# Tuning a nanobody against NifX

The target is the bacterial nitrogenase molybdenum-iron cofactor biosynthesis protein NifX.

Target sequence: MKIAFATSDNETIDQHFAQANQFAVWEIASDQASFSGLEEIEATDDNVDDKINARLKVLGDCTIIYVTQIGGPAAARLVANKIHPVKSKGEEKIEDVVDKLQQVLKNNPPPWLRRAMNK

Starting nanobody, numbered sequentially along the chain: EVQLVESGGGVVQPGRSLRLSCAASGFTFRYSEMHWVRQAPGKGLEWIGNIDYNGNTKYNPSLKSLVTISRDDSTNTLYLQMNSLRAEDTAIYYCARFVWVRLPGGGLLLGEIYWGKGTLVTVSS

Predicted structure:
């Protein structure tokens, strides 16, 4: 499955969903994980809907998106698209989070995640 | 089993007010994070606002002056008050329960949203 991380430096999860200008995308399974690339977000005006739309255009096939913060409008839009936001503490390293997430996938993943994995 | 049932929809004239209710069962409503979301015909979902278990509310800035969200924990009921209704407020209105789950190693995953069946509000003369 594809997982995105809001990042300014491709090392840490350090950005708000609507403020992040790029996302690191990884393909993660219980037995392997690989970096897929950085997705850069096209600049928009300050309109909240336009910011969400711009991010969904490049992240729409992700299952999980790690951010430091996300507002109600974006969270609802993500879940409506079967995308689960995760609010991180900030400054966590992406590679450490990838390792921890693989452990979750190996050990009784939530029903929502199991369905996404079977796709 | 979580159930959310909205009521109070119907046909209403522009400029009028309307109060929607959401009856909740199958979970501890007192500790829930509850949301209102609407969907106009042929449009995507639009978030209206939420109320946390302490009664603190947040609203969509574009709707902030037109709506009020409240809860009654003694009756397990969520409310949406809408004022000065316009034709563009015609939509199916849903209540929703957001469930955040702590992951190993930290972070809160939005694991599930439980949706109501929706109630139709038609604003028409």
């Amino acid at each position: 499955m594809k997982i995105a991380f809001a990042t300014s430096d491709n090392e840490t999860i350090d950005q708000h969903f609507a403020q992040a200008n790029q996302f690191a995308v990884w393909e993660i399974a219980s037995d392997q994980a690989s970096f897929s690339g950085l997705e850069e977000i096209e600049a928009t005006d300050d309109n909240v809907d336009d910011k969400i739309n711009a991010r969904l255009k490049v992240l729409g096939d992700c299952t999980i998106i790690y951010v430091t913060q996300i507002g109600g409008p974006a969270a609802a839009r993500l879940v409506a698209n079967k995308i689960h936001p995760v609010k991180s503490k900030g400054e966590e390293k992406i590679e450490d989070v990838v390792d921890k997430l693989q452990q979750v996938l190996k050990n009784n993943p939530p029903p929502w995640l199991r369905r996404a994995m079977n796709k | 089993e979580v159930q959310l049932v909205e009521s109070g929809g119907g046909v209403v004239q522009p400029g009028r007010s309307l109060r929607l209710s959401c009856a909740a069962s199958g979970f501890t409503f007192r500790y829930s994070e509850m949301h209102w979301v609407r969907q106009a015909p042929g449009k995507g979902l639009e978030w209206i606002g939420n109320i946390d278990y302490n009664g603190n509310t947040k609203y969509n800035p574009s709707l902030k002056s037109l709506v009020t969200i409240s809860r009654d924990d003694s009756t397990n009921t969520l409310y949406l008050q809408m004022n000065s209704l316009r034709a563009e407020d015609t939509a199916i209105y849903y209540c929703a329960r957001f469930v955040w789950v702590r992951l190993p190693g930290g972070g809160l995953l939005l694991g599930e949203i439980y949706w109501g069946k929706g109630t139709l509000v038609t604003v028409s003369s």

All structures and binding effects here are model predictions, and experiments might show something different.

## 1. L108F + I113L

Both substitutions lie in the binder's CDR3 loop, where L108 forms a backbone-to-backbone hydrogen bond with target K87 and I113 rests against target V79. The candidate ranks worse than the starting design, which remains the parent sequence.

No reliable binding pose emerges, so there are no new contacts to interpret, and either substitution could be responsible.

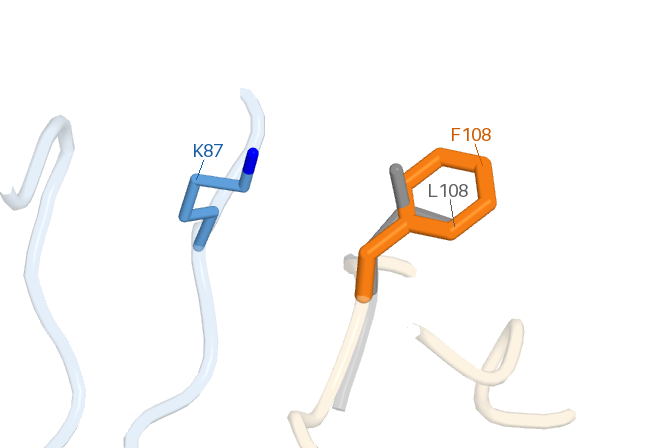
L108F beside target K87, with the old side chain in gray, the new one in orange and the target in blue. In every panel, a dashed line is a polar contact in that particular model; the text counts only contacts that most of the models share.

## 2. F98I + G105Y

In CDR3, F98 only grazes target A75 and A76, and G105 just reaches target K100. Replacing them together is expected to hurt binding.

The nanobody cannot be placed on the target with confidence. Even residues with little contact may shape a loop: glycine, for instance, allows backbone angles that tyrosine disfavors.

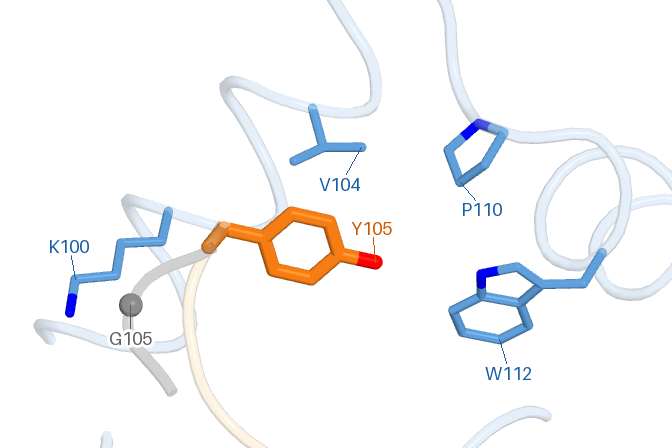
G105Y with target K100, V104, P110 and W112.

## 3. L103M + G107Q

CDR3 residue L103 lies against target V86, while G107 brushes target V86 and K87. The ranking is essentially unchanged, and neither substitution is kept.

M103 retains V86 and adds target Y66 and W112. Q107 touches target V86, S88 and E92, hydrogen-bonding to the last, and binder V101 now meets W112. The cost of ordering two flexible side chains may offset these extra contacts.

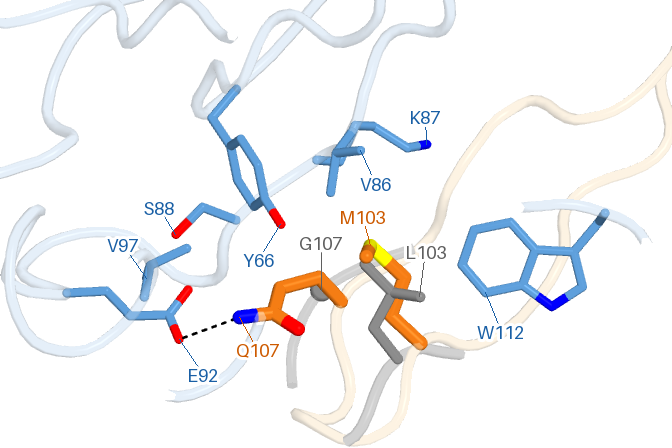
L103M + G107Q with target Y66, V86, S88, E92 and W112.

## 4. F98G + G111F

This candidate removes the ring of binder F98, which skims target A75 and A76, and adds one at CDR3 residue G111, at the edge of target H84. The result is a predicted loss.

There is no dependable pose to inspect. A gap at 98 or crowding at 111 could each disturb the loop.

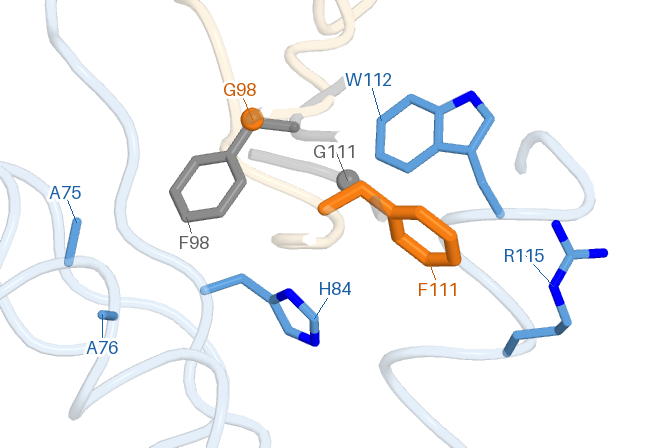
F98G + G111F with target A75, A76, H84 and W112.

## 5. F98Y + G111L

The same binder positions, lightly touching target A75, A76 and H84, now receive tyrosine and leucine. This candidate ranks far better and becomes the parent sequence.

Y98 sits against target G72 and hydrogen-bonds to its backbone, which phenylalanine has no hydroxyl to do. L111 gives target W112 a nonpolar partner where glycine offers no side chain. Both interactions plausibly contribute, but their shares cannot be separated.

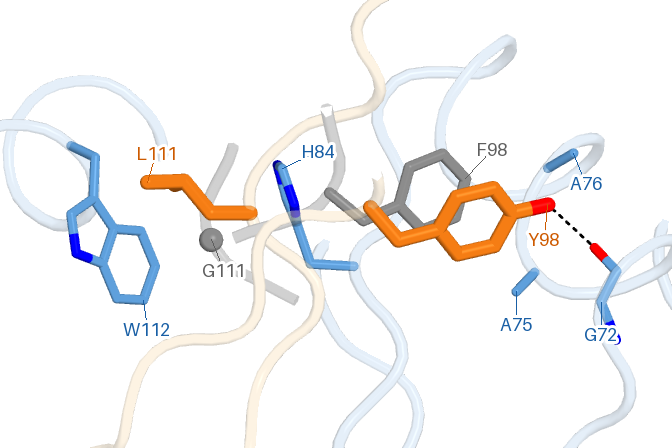
F98Y + G111L with target G72, A75, A76, H84 and W112.

## 6. G107T + L111Y

Binder G107 makes only glancing contact with target V86 and K87, whereas L111 leans on target W112. A large predicted loss follows, and the pair is discarded.

The pose becomes uncertain. Both candidates with an aromatic at 111 have fared this way, suggesting that a ring fits poorly there, although each carries a second substitution.

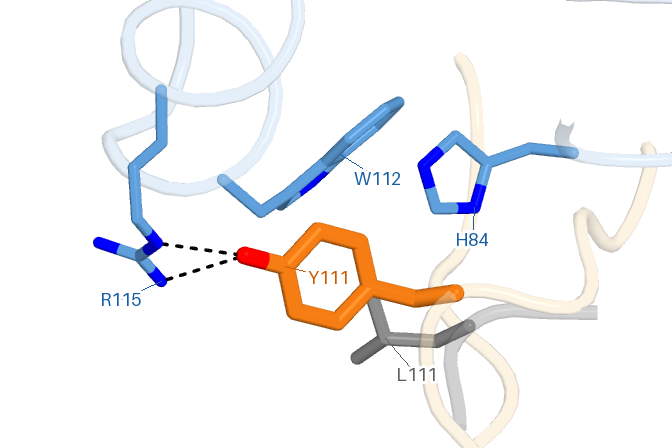
L111Y with target H84, W112 and R115.

## 7. Y98T + L103I

In the parent sequence, Y98 hydrogen-bonds to target G72, and L103 contacts target V86 and W112. The candidate ranks about level and is not adopted.

T98 has no stable target contact, and binder framework residue W47 loses target G72 and P73. Meanwhile, I103 keeps both partners and adds target L101. Better nonpolar packing at 103 may compensate for the losses, so the Y98 hydrogen bond does not appear indispensable.

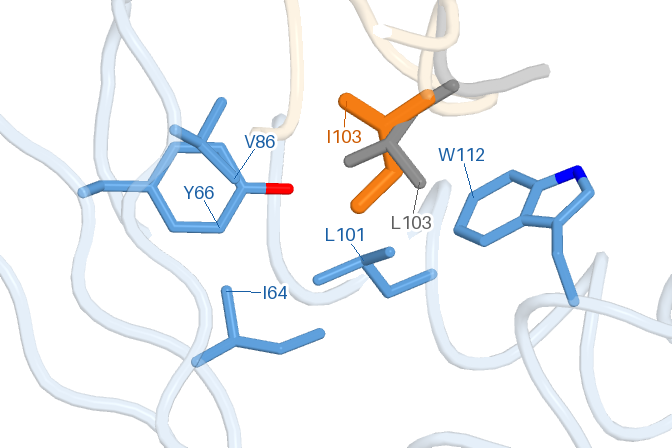
L103I with target I64, Y66, V86, L101 and W112.

## 8. Y98F + W100Y

Binder Y98, bonded to the target G72 backbone, reverts to phenylalanine, while CDR3 residue W100, lying along target K87, becomes tyrosine. Together they are expected to hurt.

F98 still touches G72 but loses the hydrogen bond. Y100 stays against K87 and gains a hydrogen bond to it. That new bond apparently cannot repay the missing hydroxyl at 98, the smaller ring at 100, or both.

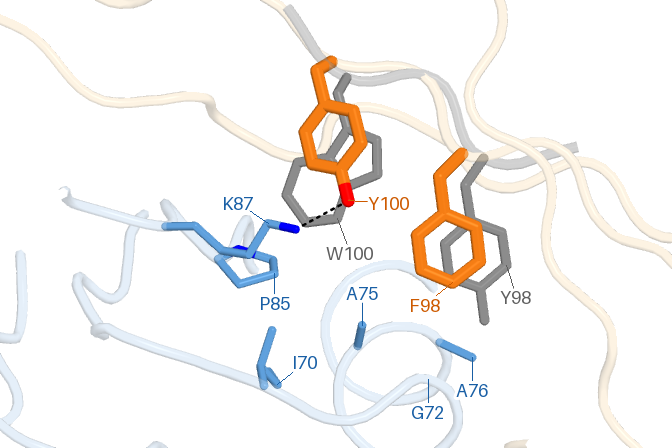
Y98F + W100Y with target I70, G72, P85 and K87.

## 9. Y98N + L103Y

Asparagine replaces binder Y98 at target G72, and tyrosine replaces L103 against target V86 and W112. The combination ranks far worse.

No trustworthy pose is found. Methionine and isoleucine at 103 appear in neutral candidates, so tyrosine may be too bulky or polar for this patch, though losing Y98 could also matter.

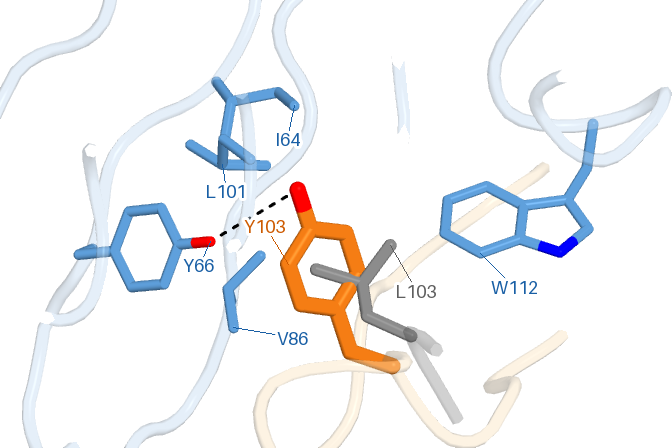
L103Y with target I64, Y66, V86, L101 and W112.

## 10. L110F + I113D

CDR3 residue L110 nestles among target A75, V79 and P85, with its backbone hydrogen-bonded to H84 and P85. Binder I113 covers target A76 and V79. Changing both brings a predicted loss.

F110 preserves the leucine's contacts, but D113 scarcely reaches A76 and V79, and binder W47 loses target G72. A short, charged side chain facing a nonpolar helix surface is a likely cause, though the ring at 110 may share the blame.

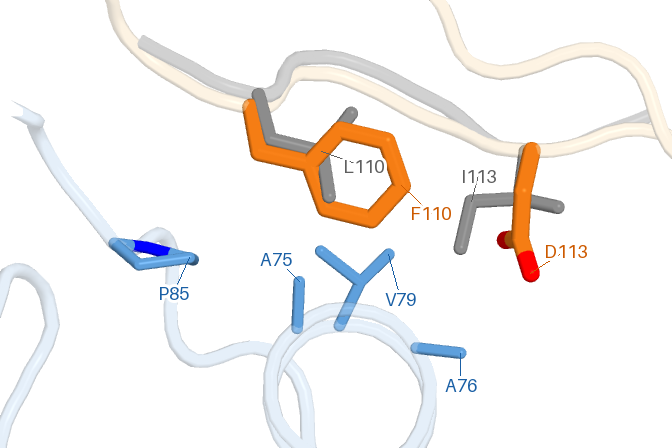
L110F + I113D with target A75, A76, V79 and P85.

## 11. I113M

Here binder I113, in contact with target A76 and V79, changes alone. The predicted loss is large.

M113 touches the same residues, so the contacts do not explain the result. Perhaps the compact, branched isoleucine fits the helix or supports the loop in a way that flexible methionine cannot.

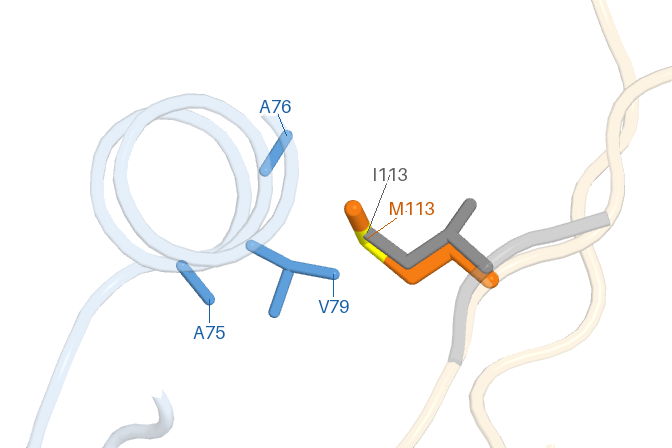
I113M with target A75, A76 and V79.

## 12. Y98M + L110Y

This pair alters binder Y98, the partner of target G72, and L110, which sits among target A75, V79 and P85. It is expected to hurt considerably.

The nanobody shifts: M98 meets target A76, and Y110 trades its earlier contacts, including the backbone hydrogen bonds, for target W112. Binder L103, P104 and L108 lose their interactions with target V86, V104 and K87, respectively. New contacts from binder L45 to target A80, and from binder W100 to target I70 and P85, do not make up for this. Since phenylalanine retains the contacts at 110, the tyrosine hydroxyl may be hard to bury there, but Y98M could also drive the shift.

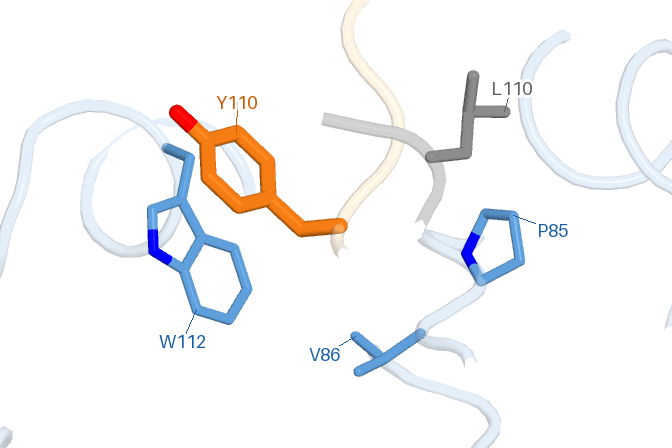
L110Y with target P85, V86 and W112, the old binder laid onto the new pose.

## 13. Y31D + L110M

Y31, in CDR1, has no persistent target contact, while binder L110 occupies the patch formed by target A75, V79 and P85. The outcome is a predicted gain, and both substitutions enter the parent sequence.

M110 keeps the same packing partners and backbone hydrogen bonds, and D31 makes no lasting contact, leaving the gain unexplained by contacts. Methionine might adapt better to the patch, or aspartate might act through overall charge.

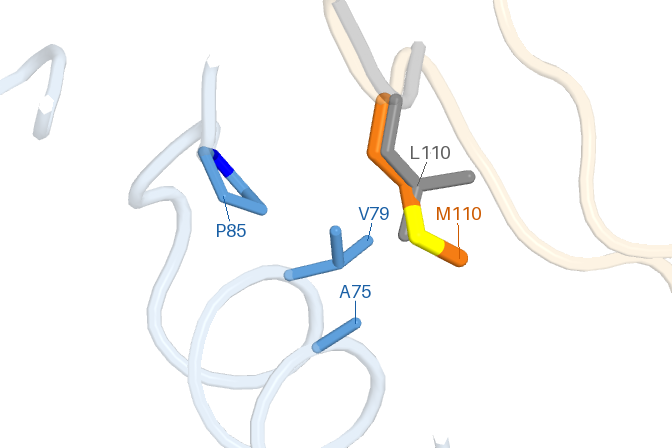
L110M with target A75, V79 and P85.

## 14. V99R

V99 lies in CDR3 but does not consistently touch the target. Arginine here is expected to help, and it is carried forward.

R99 has no steady target partner either. The gain belongs to this single substitution, but its mechanism is unclear and may involve loop conformation or longer-range electrostatics.

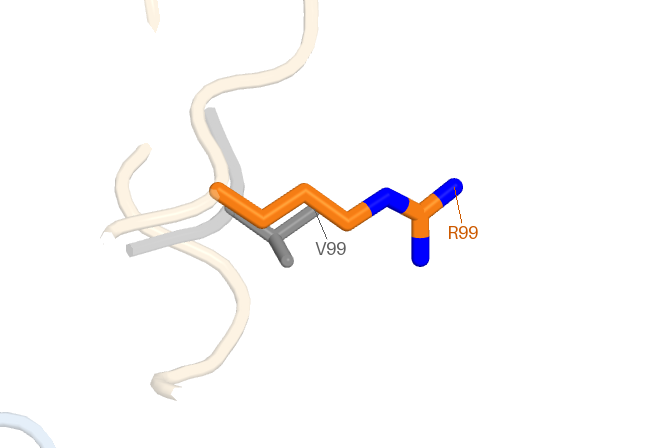
V99R, with no target residue close enough to be drawn.

## 15. P104M

CDR3 residue P104 fits against target V104 and P110. With methionine in its place, the candidate ranks far worse.

M104 keeps target V104 but loses P110, and the pose moves. Binder L108 loses its backbone bond to target K87, while binder V101 and L109 let go of target W112 and H84, respectively. In exchange, binder G107 bonds to the target K89 backbone, L108 meets target Y66, and W47 touches target G72. Proline restricts backbone rotation, so it probably holds the loop in its favored alignment.

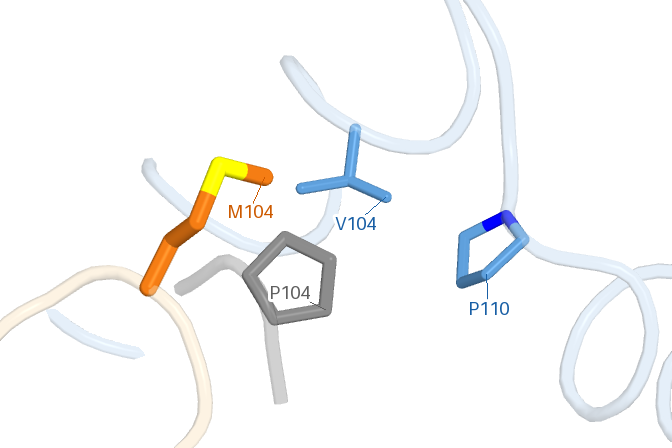
P104M with target V104 and P110.

## 16. W100D + L108Q

Both binder residues engage target K87, W100 through its side chain and L108 through its backbone. Their replacement produces a large predicted loss.

No convincing pose remains. Aspartate could in principle pair with lysine, but the broad tryptophan ring may matter more than charge pairing. Making 108 polar could also unsettle the loop.

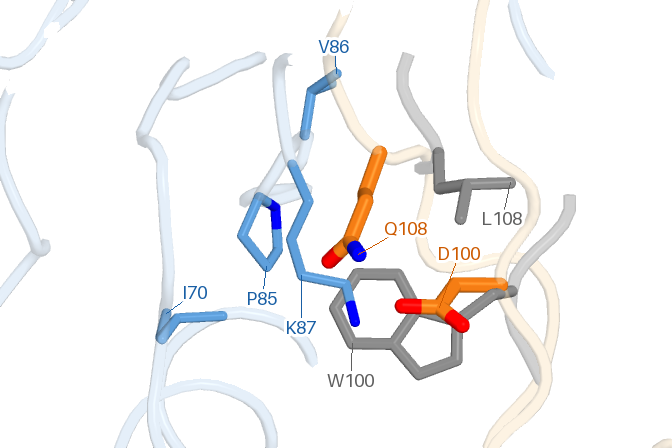
W100D + L108Q with target I70, P85, V86 and K87, the variant laid onto the earlier design's pose.

## 17. P104F + L108Y

Aromatics replace binder P104, which contacts target V104 and P110, and L108, whose backbone pairs with target K87. The candidate ranks worse, leaving the parent sequence in place.

Y108 preserves the backbone bond, and the binder G105 backbone gains one to target K89. However, F104 touches only target V104, and binder V101 loses target W112. Both replacements of proline thus give up the same P110 and W112 contacts, supporting a role for it in shaping the loop.

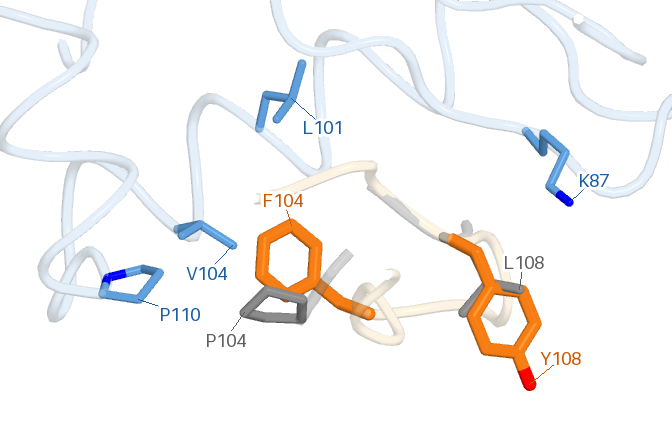
P104F + L108Y with target K87, L101, V104 and P110.

## What NifX wants from a binder

The best design carries Y31D + F98Y + V99R + L110M + G111L. It ranks far better than the start, and its interface is predicted with confidence.

Final sequence: EVQLVESGGGVVQPGRSLRLSCAASGFTFRDSEMHWVRQAPGKGLEWIGNIDYNGNTKYNPSLKSLVTISRDDSTNTLYLQMNSLRAEDTAIYYCARYRWVRLPGGGLLMLEIYWGKGTLVTVSS

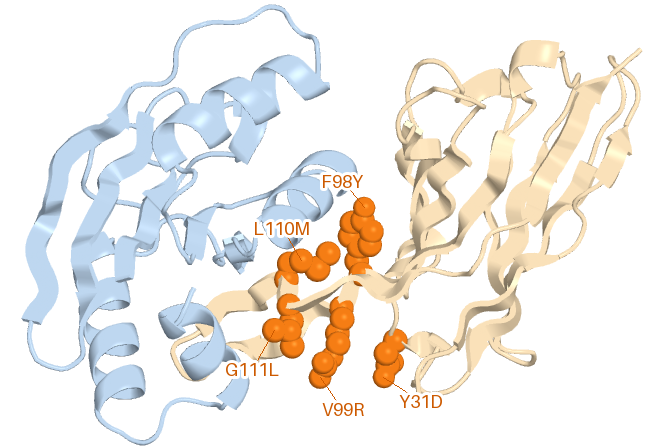
The final complex, with the target in pale blue, the binder in pale orange and side chains that differ from the start as orange spheres.

The predictions favor a CDR3 that pairs with a target strand and surrounds it with nonpolar side chains. The backbones of binder L108 and M110 hydrogen-bond to target K87, P85 and H84. Binder V101, L103, L109 and L111 gather around target W112, with L103 and L109 also covering V86. From the framework, W47 contacts target P73.

On the binder, the favored choices are tyrosine at 98 to reach the target G72 backbone, tryptophan at 100 against target K87, proline at 104 against target V104 and P110, and isoleucine at 113 against target A76. Nonpolar, nonaromatic side chains appear to suit 103, 108, 110 and 111. Arginine at 99 is expected to help without steady contact, while the contribution of D31 is unresolved.

The clearest things to avoid are methionine at 104 or 113, each a large predicted loss alone. Paired substitutions also argue, less directly, against aromatic rings at 103, 108, 110 and 111, and against aspartate at 100 or 113. Overall, the predictions favor preserving the loop's shape and backbone pairing over simply adding contacts.